Student: The target is lipoate--protein ligase from Euryarchaeota, possibly just one domain of it.

Target sequence: MKIFEYKPIGGKLISISFNYSNSIFSEVKIYGDFFIFPEEAIEILEKSIEGKSYSELSDTIDNFLSLGVRFYGITKQDLIEVFRGAINEK

Starting nanobody, numbered sequentially rather than by an antibody scheme: QVQLQESGGGLVQPGGSLRLSCAASGFTFSDSFFSWVRQAPGEGREWVSSILTSSGSTYYADSVKGRFTIARDNVKNTLYLLMDSLKSDDTAVYYCARLSLRDAELSWGQGTQVTVSS

A model of the two together, with the target as the first chain:
Amino acid sequence: MKIFEYKPIGGKLISISFNYSNSIFSEVKIYGDFFIFPEEAIEILEKSIEGKSYSELSDTIDNFLSLGVRFYGITKQDLIEVFRGAINEK
Amino acid sequence: QVQLQESGGGLVQPGGSLRLSCAASGFTFSDSFFSWVRQAPGEGREWVSSILTSSGSTYYADSVKGRFTIARDNVKNTLYLLMDSLKSDDTAVYYCARLSLRDAELSWGQGTQVTVSS
């Protein structure tokens, strides 16, 4: 289980936890001080990342944004960076 | 299991109108965030419109405001996109999608083609 926090400059805190085996995410949780609309969409995003590699995150997030889901306080790039930081830790 | 099926696409002249339908089965309509999403050839997906069924609030991309209307029929479990003043740039495959606010689940339809051409 990896746990990581990231606060982008000018943005809100993002916290994540996940298992990372064979470069594939599982048991993903995303939380922090940002807002998401609709609020329930965060659990669906977590599920959408499960079974994915890091290289698939950009498209996964784009498909999600195409639904009209909105993030407040963070950006798509901030989400990508928190996962990148987590997998590169150590 | 939730299924979404779009219909109502076709060929239309610029300035024309179409009504797209998205028939939904396997759930109640009342706790959903529904979206219309379009994809033109060689392009990424583009958000068009959403409705939050609990409040009835509707949301539109700037490119379609004043021309498109999202609506629902809870009795028929059907989502609609009423498209007026169609332009060539509206040519795309139109998908409906549902976020279940109760179960945190995402479902996509198969898409319906809209072609705006003279």
């Amino acid at each position: 289980m990896k746990i990581f926090e990231y606060k982008p400059i000018g943005g809100k805190l993002i916290s994540i936890s996940f298992n990372y085996s064979n470069s594939i995410f599982s048991e993903v949780k995303i939380y922090g001080d940002f807002f998401i609309f609709p609020e329930e969409a965060i659990e669906i995003l977590e599920k959408s990342i499960e079974g994915k590699s890091y290289s698939e995150l950009s498209d996964t997030i784009d498909n999600f944004l195409s639904l009209g889901v909105r993030f407040y306080g963070i950006t798509k790039q901030d989400l990508i960076e928190v996962f990148r930081g987590a997998i590169n830790e150590k | 299991q939730v299924q979404l099926q779009e219909s109502g696409g076709g060929l239309v002249q610029p300035g024309g109108s179409l009504r797209l339908s998205c028939a939904a089965s396997g759930f109640t309509f009342s706790d959903s965030f529904f979206s219309w999403v379009r994809q033109a050839p060689g392009e990424g997906r583009e958000w068009v419109s959403s409705i939050l069924t609990s409040s009835g609030s509707t949301y539109y991309a700037d490119s379609v405001k004043g021309r498109f209307t999202i609506a629902r029929d809870n009795v028929k479990n059907t989502l609609y996109l009423l498209m007026d003043s169609l332009k060539s740039d509206d040519t795309a495959v139109y998908y409906c999608a549902r976020l279940s606010l109760r179960d945190a689940e995402l479902s996509w339809g198969q898409g319906t083609q809209v072609t705006v051409s003279s």

Tutor: Every structure and every effect on binding described here comes from computation, not from an experiment.

Student: The first mutant changes the nanobody's S to I at position 35 and L to S at position 101. What happens?

Tutor: Predicted binding is greatly reduced, so the starting design remains our baseline. There, S35 in CDR1 lies against the target's L67 and hydrogen-bonds to its backbone, while L101 in CDR3 touches the target's P38 and E40. The mutant cannot be placed reliably on the target. Isoleucine has no hydroxyl for that bond, and serine offers little nonpolar surface, so either edit could be responsible.

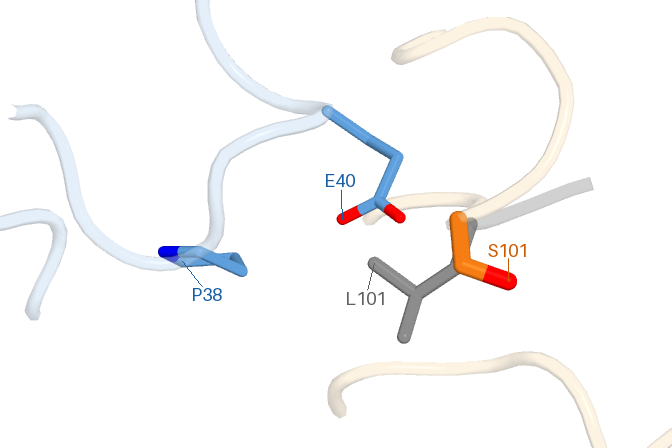
L to S at position 101, with the old side chain gray, the new one orange, and target residues P38 and E40 blue. These views use one predicted model apiece and draw its polar contacts as dashes; only those that persist from model to model count as bonds in the text.

Student: What about D to E at position 103?

Tutor: Predicted binding is essentially unchanged, and the baseline stays. Either acid at this CDR3 position only grazes the target's K47. Opposite charges can attract, but the longer side chain forms no steady salt bridge.

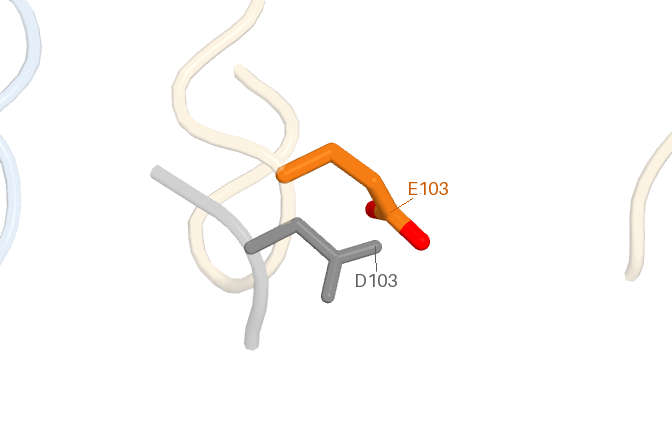
D to E at position 103, with no target residue near enough to draw.

Student: And S to M at position 35?

Tutor: That sharply reduces predicted binding and is dropped. No dependable binding arrangement emerges, so there are no new contacts to inspect. Since this edit stands alone, it suggests that serine's small size, its hydrogen bond to the target's L67 backbone, or both matter.

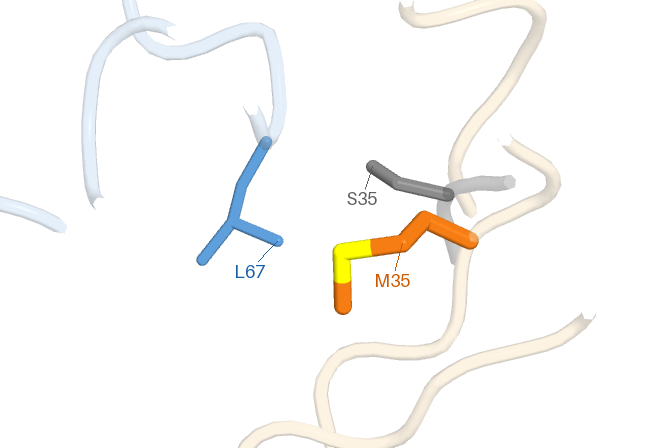
S to M at position 35, beside target residue L67.

Student: How does L to V at position 106 fare?

Tutor: Predicted binding is reduced, so leucine stays. Both side chains touch the target's L67 from CDR3, but the binder's framework residue V37 loses its own contact with L67. The shorter, beta-branched valine may alter how that target leucine settles against the nanobody.

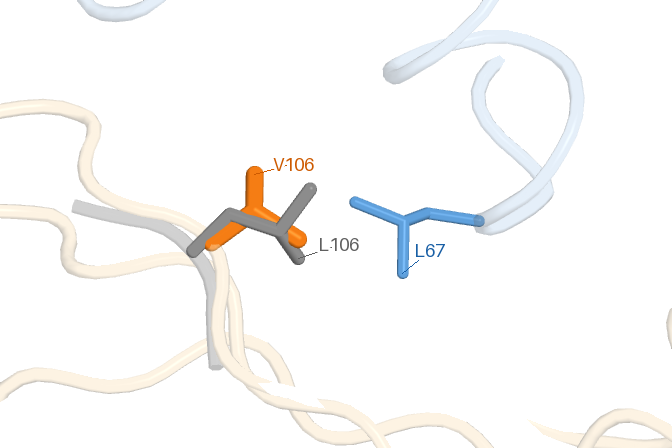
L to V at position 106, next to target residue L67.

Student: What does F to Y at position 33 do?

Tutor: It improves predicted binding, and this mutant becomes the baseline. In CDR1, F33 rests against the target's F37, P38 and G68. Tyrosine touches P38 and L67 and adds a hydrogen bond to the L67 backbone. Its hydroxyl plausibly satisfies an exposed backbone group while its ring still covers the proline.

The neighbors adjust too. Binder W47 gains a hydrogen bond to that same backbone, binder L52 reaches target E40, and binder L99 reaches target F64. In exchange, binder V37 leaves target S66 and L67, and W47 leaves S66.

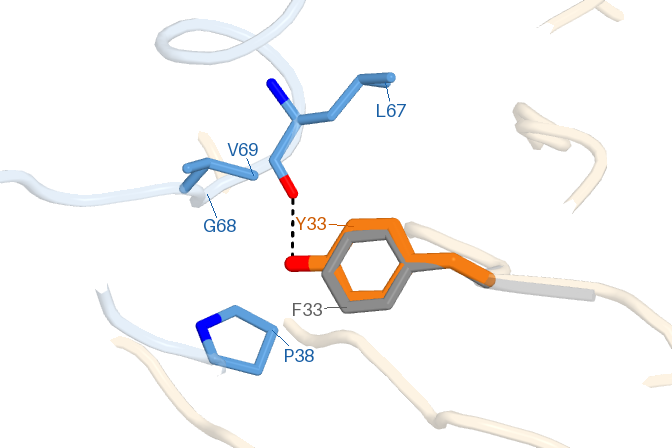
F to Y at position 33, among target residues P38, L67, G68 and V69.

Student: Suppose we combine D to T at position 103 with A to G at position 104.

Tutor: Predicted binding is improved, and both edits enter the baseline. D103 has no steady contact beforehand, and T103 just brushes the target's K47 and S48. A104 leans on those two helix residues, whereas G104 hydrogen-bonds to S48 through its backbone. A backbone bond to target K47 also passes from binder R102 to L101. Glycine's flexibility may let CDR3 fit the helix better, though the two edits cannot be credited separately.

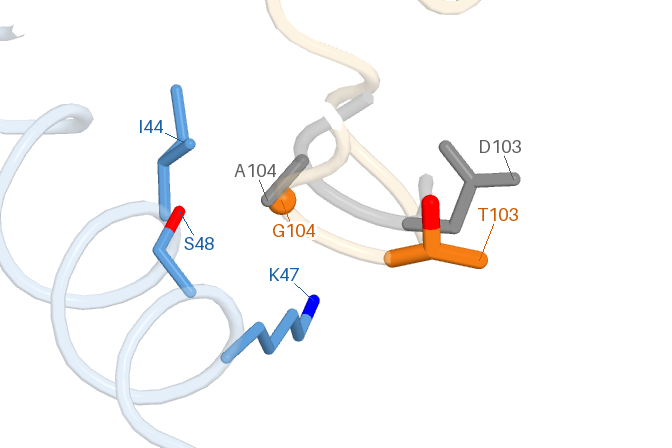
A to G at position 104 and D to T at position 103, with target residues I44, K47 and S48.

Student: Next is Y to M at position 33 with T to Q at position 103.

Tutor: Predicted binding is much reduced, and neither edit is kept. Y33 contacts the target's P38, L67 and V69 and bonds to the L67 backbone, but M33 touches only I44. Q103 skims target K52 instead of K47 and S48. The nanobody shifts, bringing its Y59 onto target E40 and breaking the hydrogen bonds from its S35 and S50 to L67. Losing the ring may unseat it, although the glutamine could contribute.

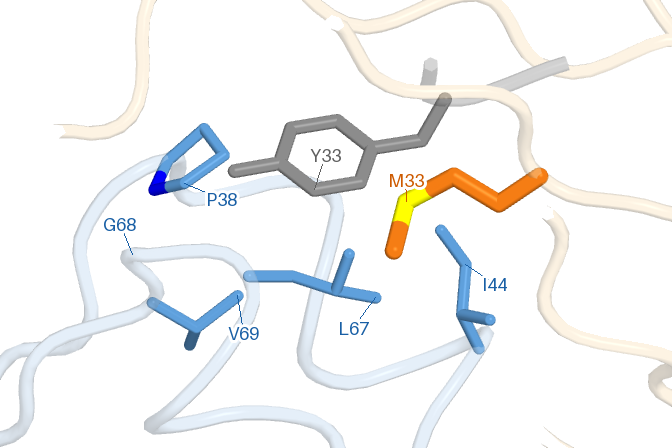
Y to M at position 33, with target residues P38, I44, L67, G68 and V69.

Student: And Y to F at position 33 together with L to F at position 106?

Tutor: The pair strongly reduces predicted binding, so the baseline holds. F33 still touches the target's P38 and V69, plus G68, but loses the bond to L67. At binder position 106, leucine touches only target N63, while phenylalanine also reaches F64 and L67. Other contacts rearrange, with binder L99 leaving target I44. The missing hydroxyl is a likely cost, given the earlier single edit at position 33, but the added ring may also crowd its neighbors.

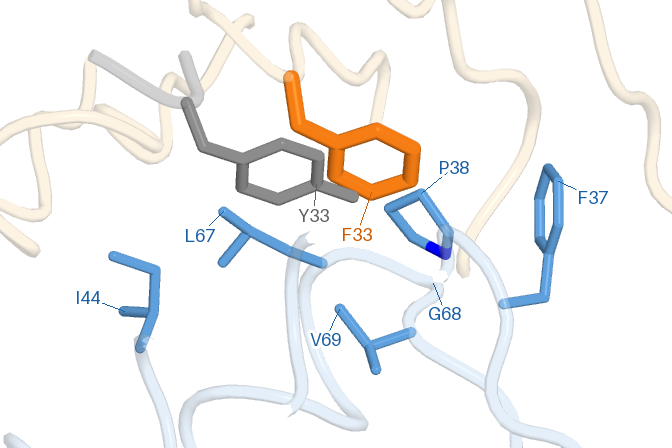
Y to F at position 33, with target residues F37, P38, I44, L67, G68 and V69.

Student: What comes of F to M at position 34?

Tutor: A large reduction in predicted binding, so F34 stays. Neither side chain makes a lasting target contact. Yet the adjacent S35 loses both its packing and its hydrogen bond with target L67, and binder L101 loses its backbone bond to target K47. This position usually points into a nanobody's core, so phenylalanine probably supports CDR1 from behind.

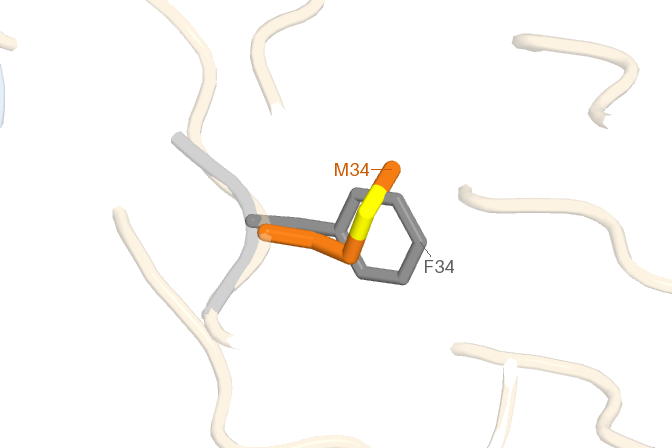
F to M at position 34, with no target residue close enough to show.

Student: How about L to T at position 52 and T to A at position 53?

Tutor: Predicted binding is improved, making this the new baseline. In CDR2, L52 touches only the target's E40, while T52 touches both P38 and E40. T53 has no steady contact, but A53 bonds to E40 through its backbone. Binder S54 joins in with backbone and side-chain hydrogen bonds to E40. Binder Y33 also gains target I44, although binder L101 loses its bond to target K47.

A carboxylate is well suited to a cradle of backbone NH groups and a hydroxyl. The smaller side chains may let the loop come close enough to form one, but neither edit is tested alone.

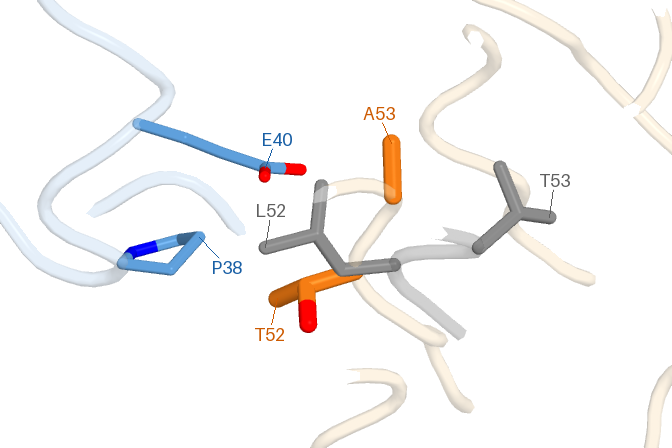
L to T at position 52 and T to A at position 53, beside target residues P38 and E40.

Student: What happens with Y to L at position 33 plus L to M at position 99?

Tutor: Predicted binding is about the same, and the baseline is retained. L33 keeps the target's P38 and I44 but gives up V69 and the bond to L67. In CDR3, M99 touches target I44, F64 and L67, just as leucine does. Elsewhere, binder V37, L101 and L106 gain contacts with target L67, K47 and F64, respectively. These may offset the loss, so tyrosine's hydrogen bond appears dispensable in this combination.

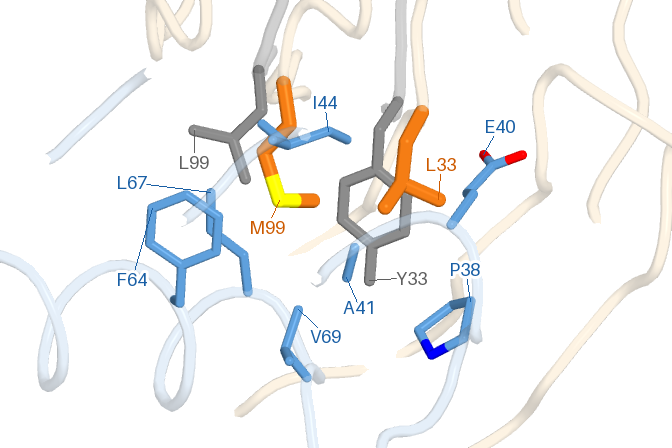
Y to L at position 33 and L to M at position 99, with target residues including P38, I44, F64, L67 and V69.

Student: And L to W at position 99?

Tutor: Predicted binding is greatly reduced, so leucine is kept. Tryptophan meets the same target residues, I44, F64 and L67, and binder Y33 loses its contact with target V69. That small difference hardly explains the size of the drop. My inference is that this hydrophobic patch accommodates leucine or flexible methionine more easily than a broad, rigid ring.

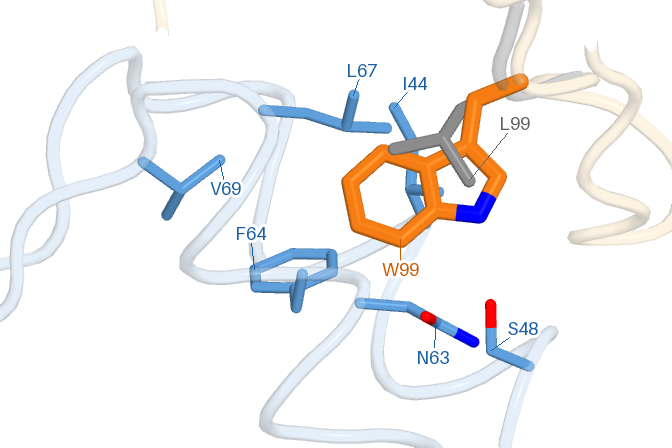
L to W at position 99, with target residues I44, S48, N63, F64, L67 and V69.

Student: What about A to P at position 53 with L to R at position 99?

Tutor: This mutant shows severely reduced predicted binding and is discarded. Its position on the target is too uncertain to read contacts from. Proline lacks the backbone NH that A53 presumably offers to target E40, and arginine would bring a charge to the nonpolar patch of target I44, F64 and L67. Either could be enough.

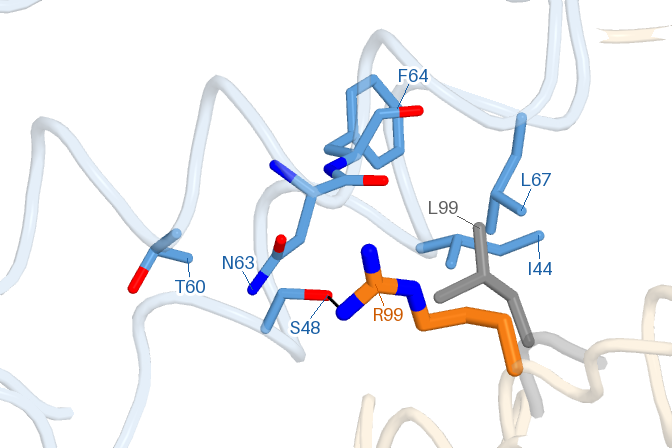
L to R at position 99, with target residues including I44, F64 and L67.

Student: Then T to W at position 52 and T to E at position 103?

Tutor: Together they reduce predicted binding substantially, and both are set aside. W52 keeps threonine's contacts with the target's P38 and E40 and adds I44. E103, like T103, only grazes target K47 and S48. Binder L106 gains target L67, but binder Y33 loses target I44 and V69, and binder A53 loses its bond to E40. Tryptophan may be displacing useful neighbors, though an effect of the glutamate cannot be excluded.

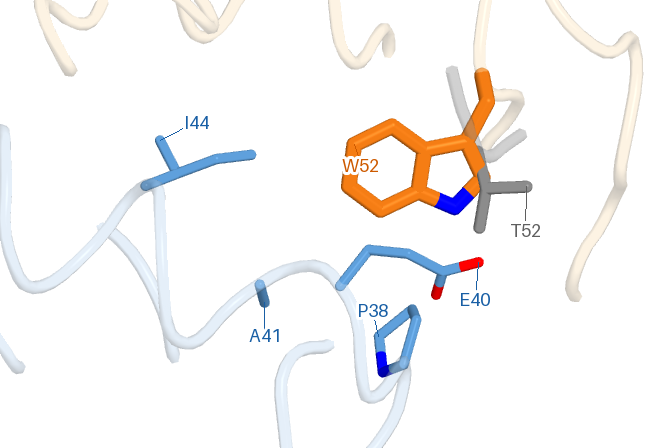
T to W at position 52, with target residues P38, E40, A41 and I44.

Student: What does T to P at position 58 do?

Tutor: It leaves predicted binding effectively unchanged and is not carried forward. Neither residue at this CDR2 position steadily touches the target. The neighboring Y59 gains packing and a hydrogen bond with the backbone of target G68, but those additions bring no evident benefit.

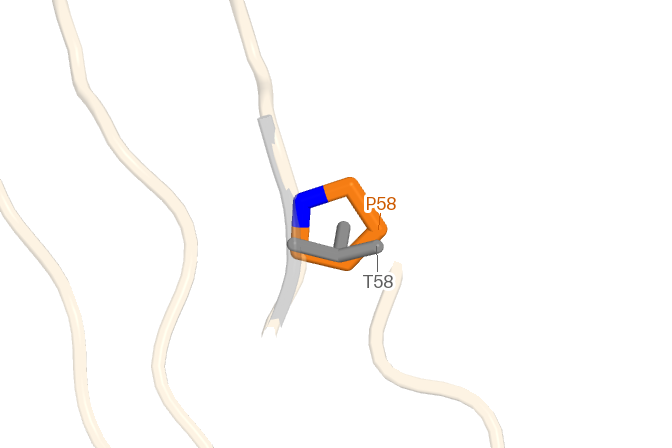
T to P at position 58, with no target residue within drawing range.

Student: And S to L at position 35?

Tutor: Predicted binding is sharply reduced, so serine stays. Leucine still touches the target's L67, but its side chain cannot hydrogen-bond to the backbone. The nanobody moves, bringing its W47 and Y59 onto target E40, while its Y33 loses target P38, V69 and the bond to L67. Along with the isoleucine and methionine mutants, this suggests that a larger nonpolar side chain cannot stand in for the small hydroxyl-bearing one.

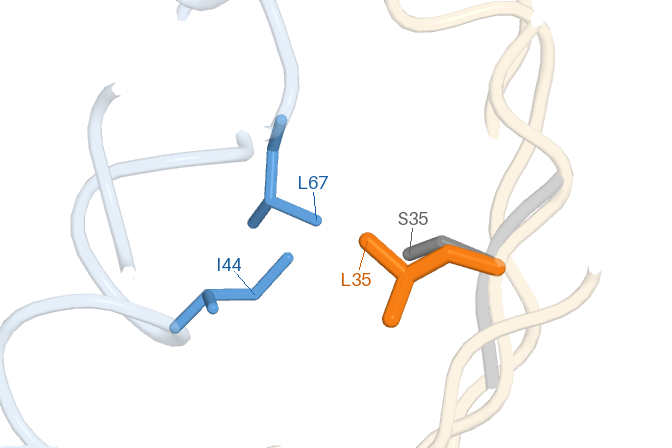
S to L at position 35, near target residues I44 and L67.

Student: How does L to S at position 106 turn out?

Tutor: Predicted binding is roughly unchanged, and the baseline keeps leucine. Serine replaces packing against the target's N63 with a hydrogen bond to it, while binder Y33 loses target I44. An asparagine can accept either kind of partner, so this may be an even trade. Size alone therefore does not explain the earlier valine result, which comes from a baseline where L106 touches target L67 instead.

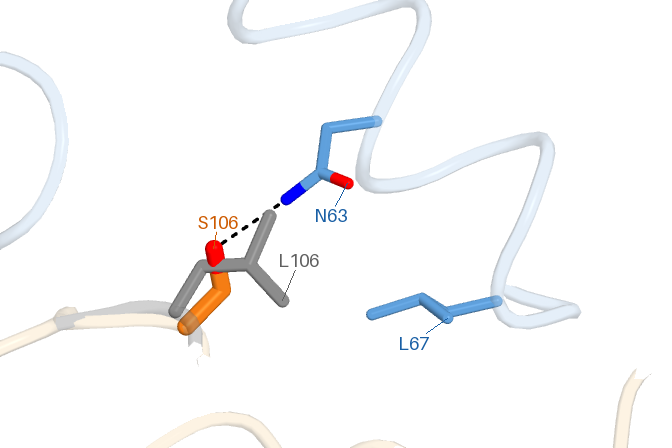
L to S at position 106, beside target residues N63 and L67.

Student: What about Y to S at position 33 with T to W at position 103?

Tutor: Predicted binding is heavily reduced, and neither edit is adopted. The modelling yields no trustworthy complex. Serine has a hydroxyl, but is probably too short to replace tyrosine across the target's P38, I44 and V69 or to reach the L67 backbone. Tryptophan also adds bulk near target K47 and S48, so the cause remains unresolved.

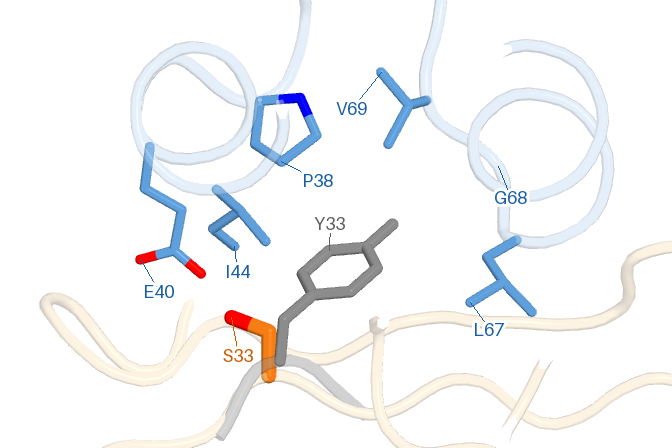
Y to S at position 33, with target residues P38, E40, I44, L67, G68 and V69.

Student: Which design comes out best overall?

Tutor: The one carrying F to Y at position 33, L to T at position 52, T to A at position 53, D to T at position 103 and A to G at position 104. Its predicted binding is greatly improved over the start, and its interface is modelled with confidence.

Final sequence: QVQLQESGGGLVQPGGSLRLSCAASGFTFSDSYFSWVRQAPGEGREWVSSITASSGSTYYADSVKGRFTIARDNVKNTLYLLMDSLKSDDTAVYYCARLSLRTGELSWGQGTQVTVSS

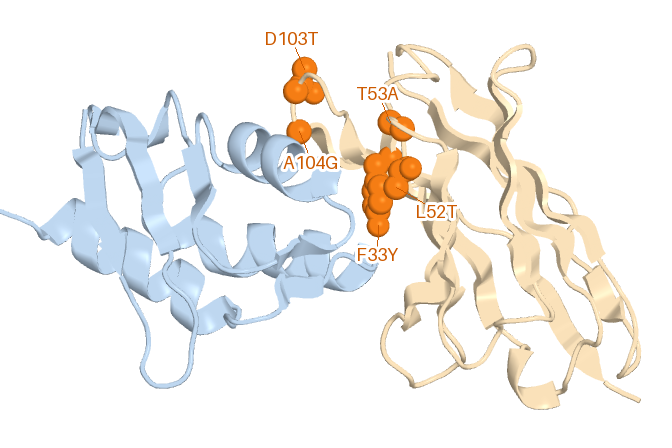
The whole final complex, with the target pale blue, the binder pale orange, and side chains that differ from the start as orange spheres.

Student: So what does this target want from a binder?

Tutor: The predictions favor surrounding the target's L67 with two kinds of chemistry. Binder Y33, S35, W47 and S50 hydrogen-bond to its backbone, while W47, A97, L99 and W108 provide nonpolar packing around it. Position 35 does best as a small serine. Position 33 favors tyrosine, which also covers target P38, I44 and V69, although leucine is tolerated alongside M99. Position 99 suits a medium-sized hydrophobic side chain against target I44, F64 and L67.

Around that center, the predictions favor small loop residues whose backbones can approach polar target groups. That means T52, A53 and S54 around target E40, and T103 paired with G104 near target S48. Binder position 106 accepts leucine or serine beside target N63.

They disfavor larger nonpolar side chains at binder position 35, tryptophan at 99, and methionine in place of the supporting F34. Arginine at 99, proline at 53, tryptophan at 52, and serine or methionine at 33 also look risky, though each appears only in a paired mutant.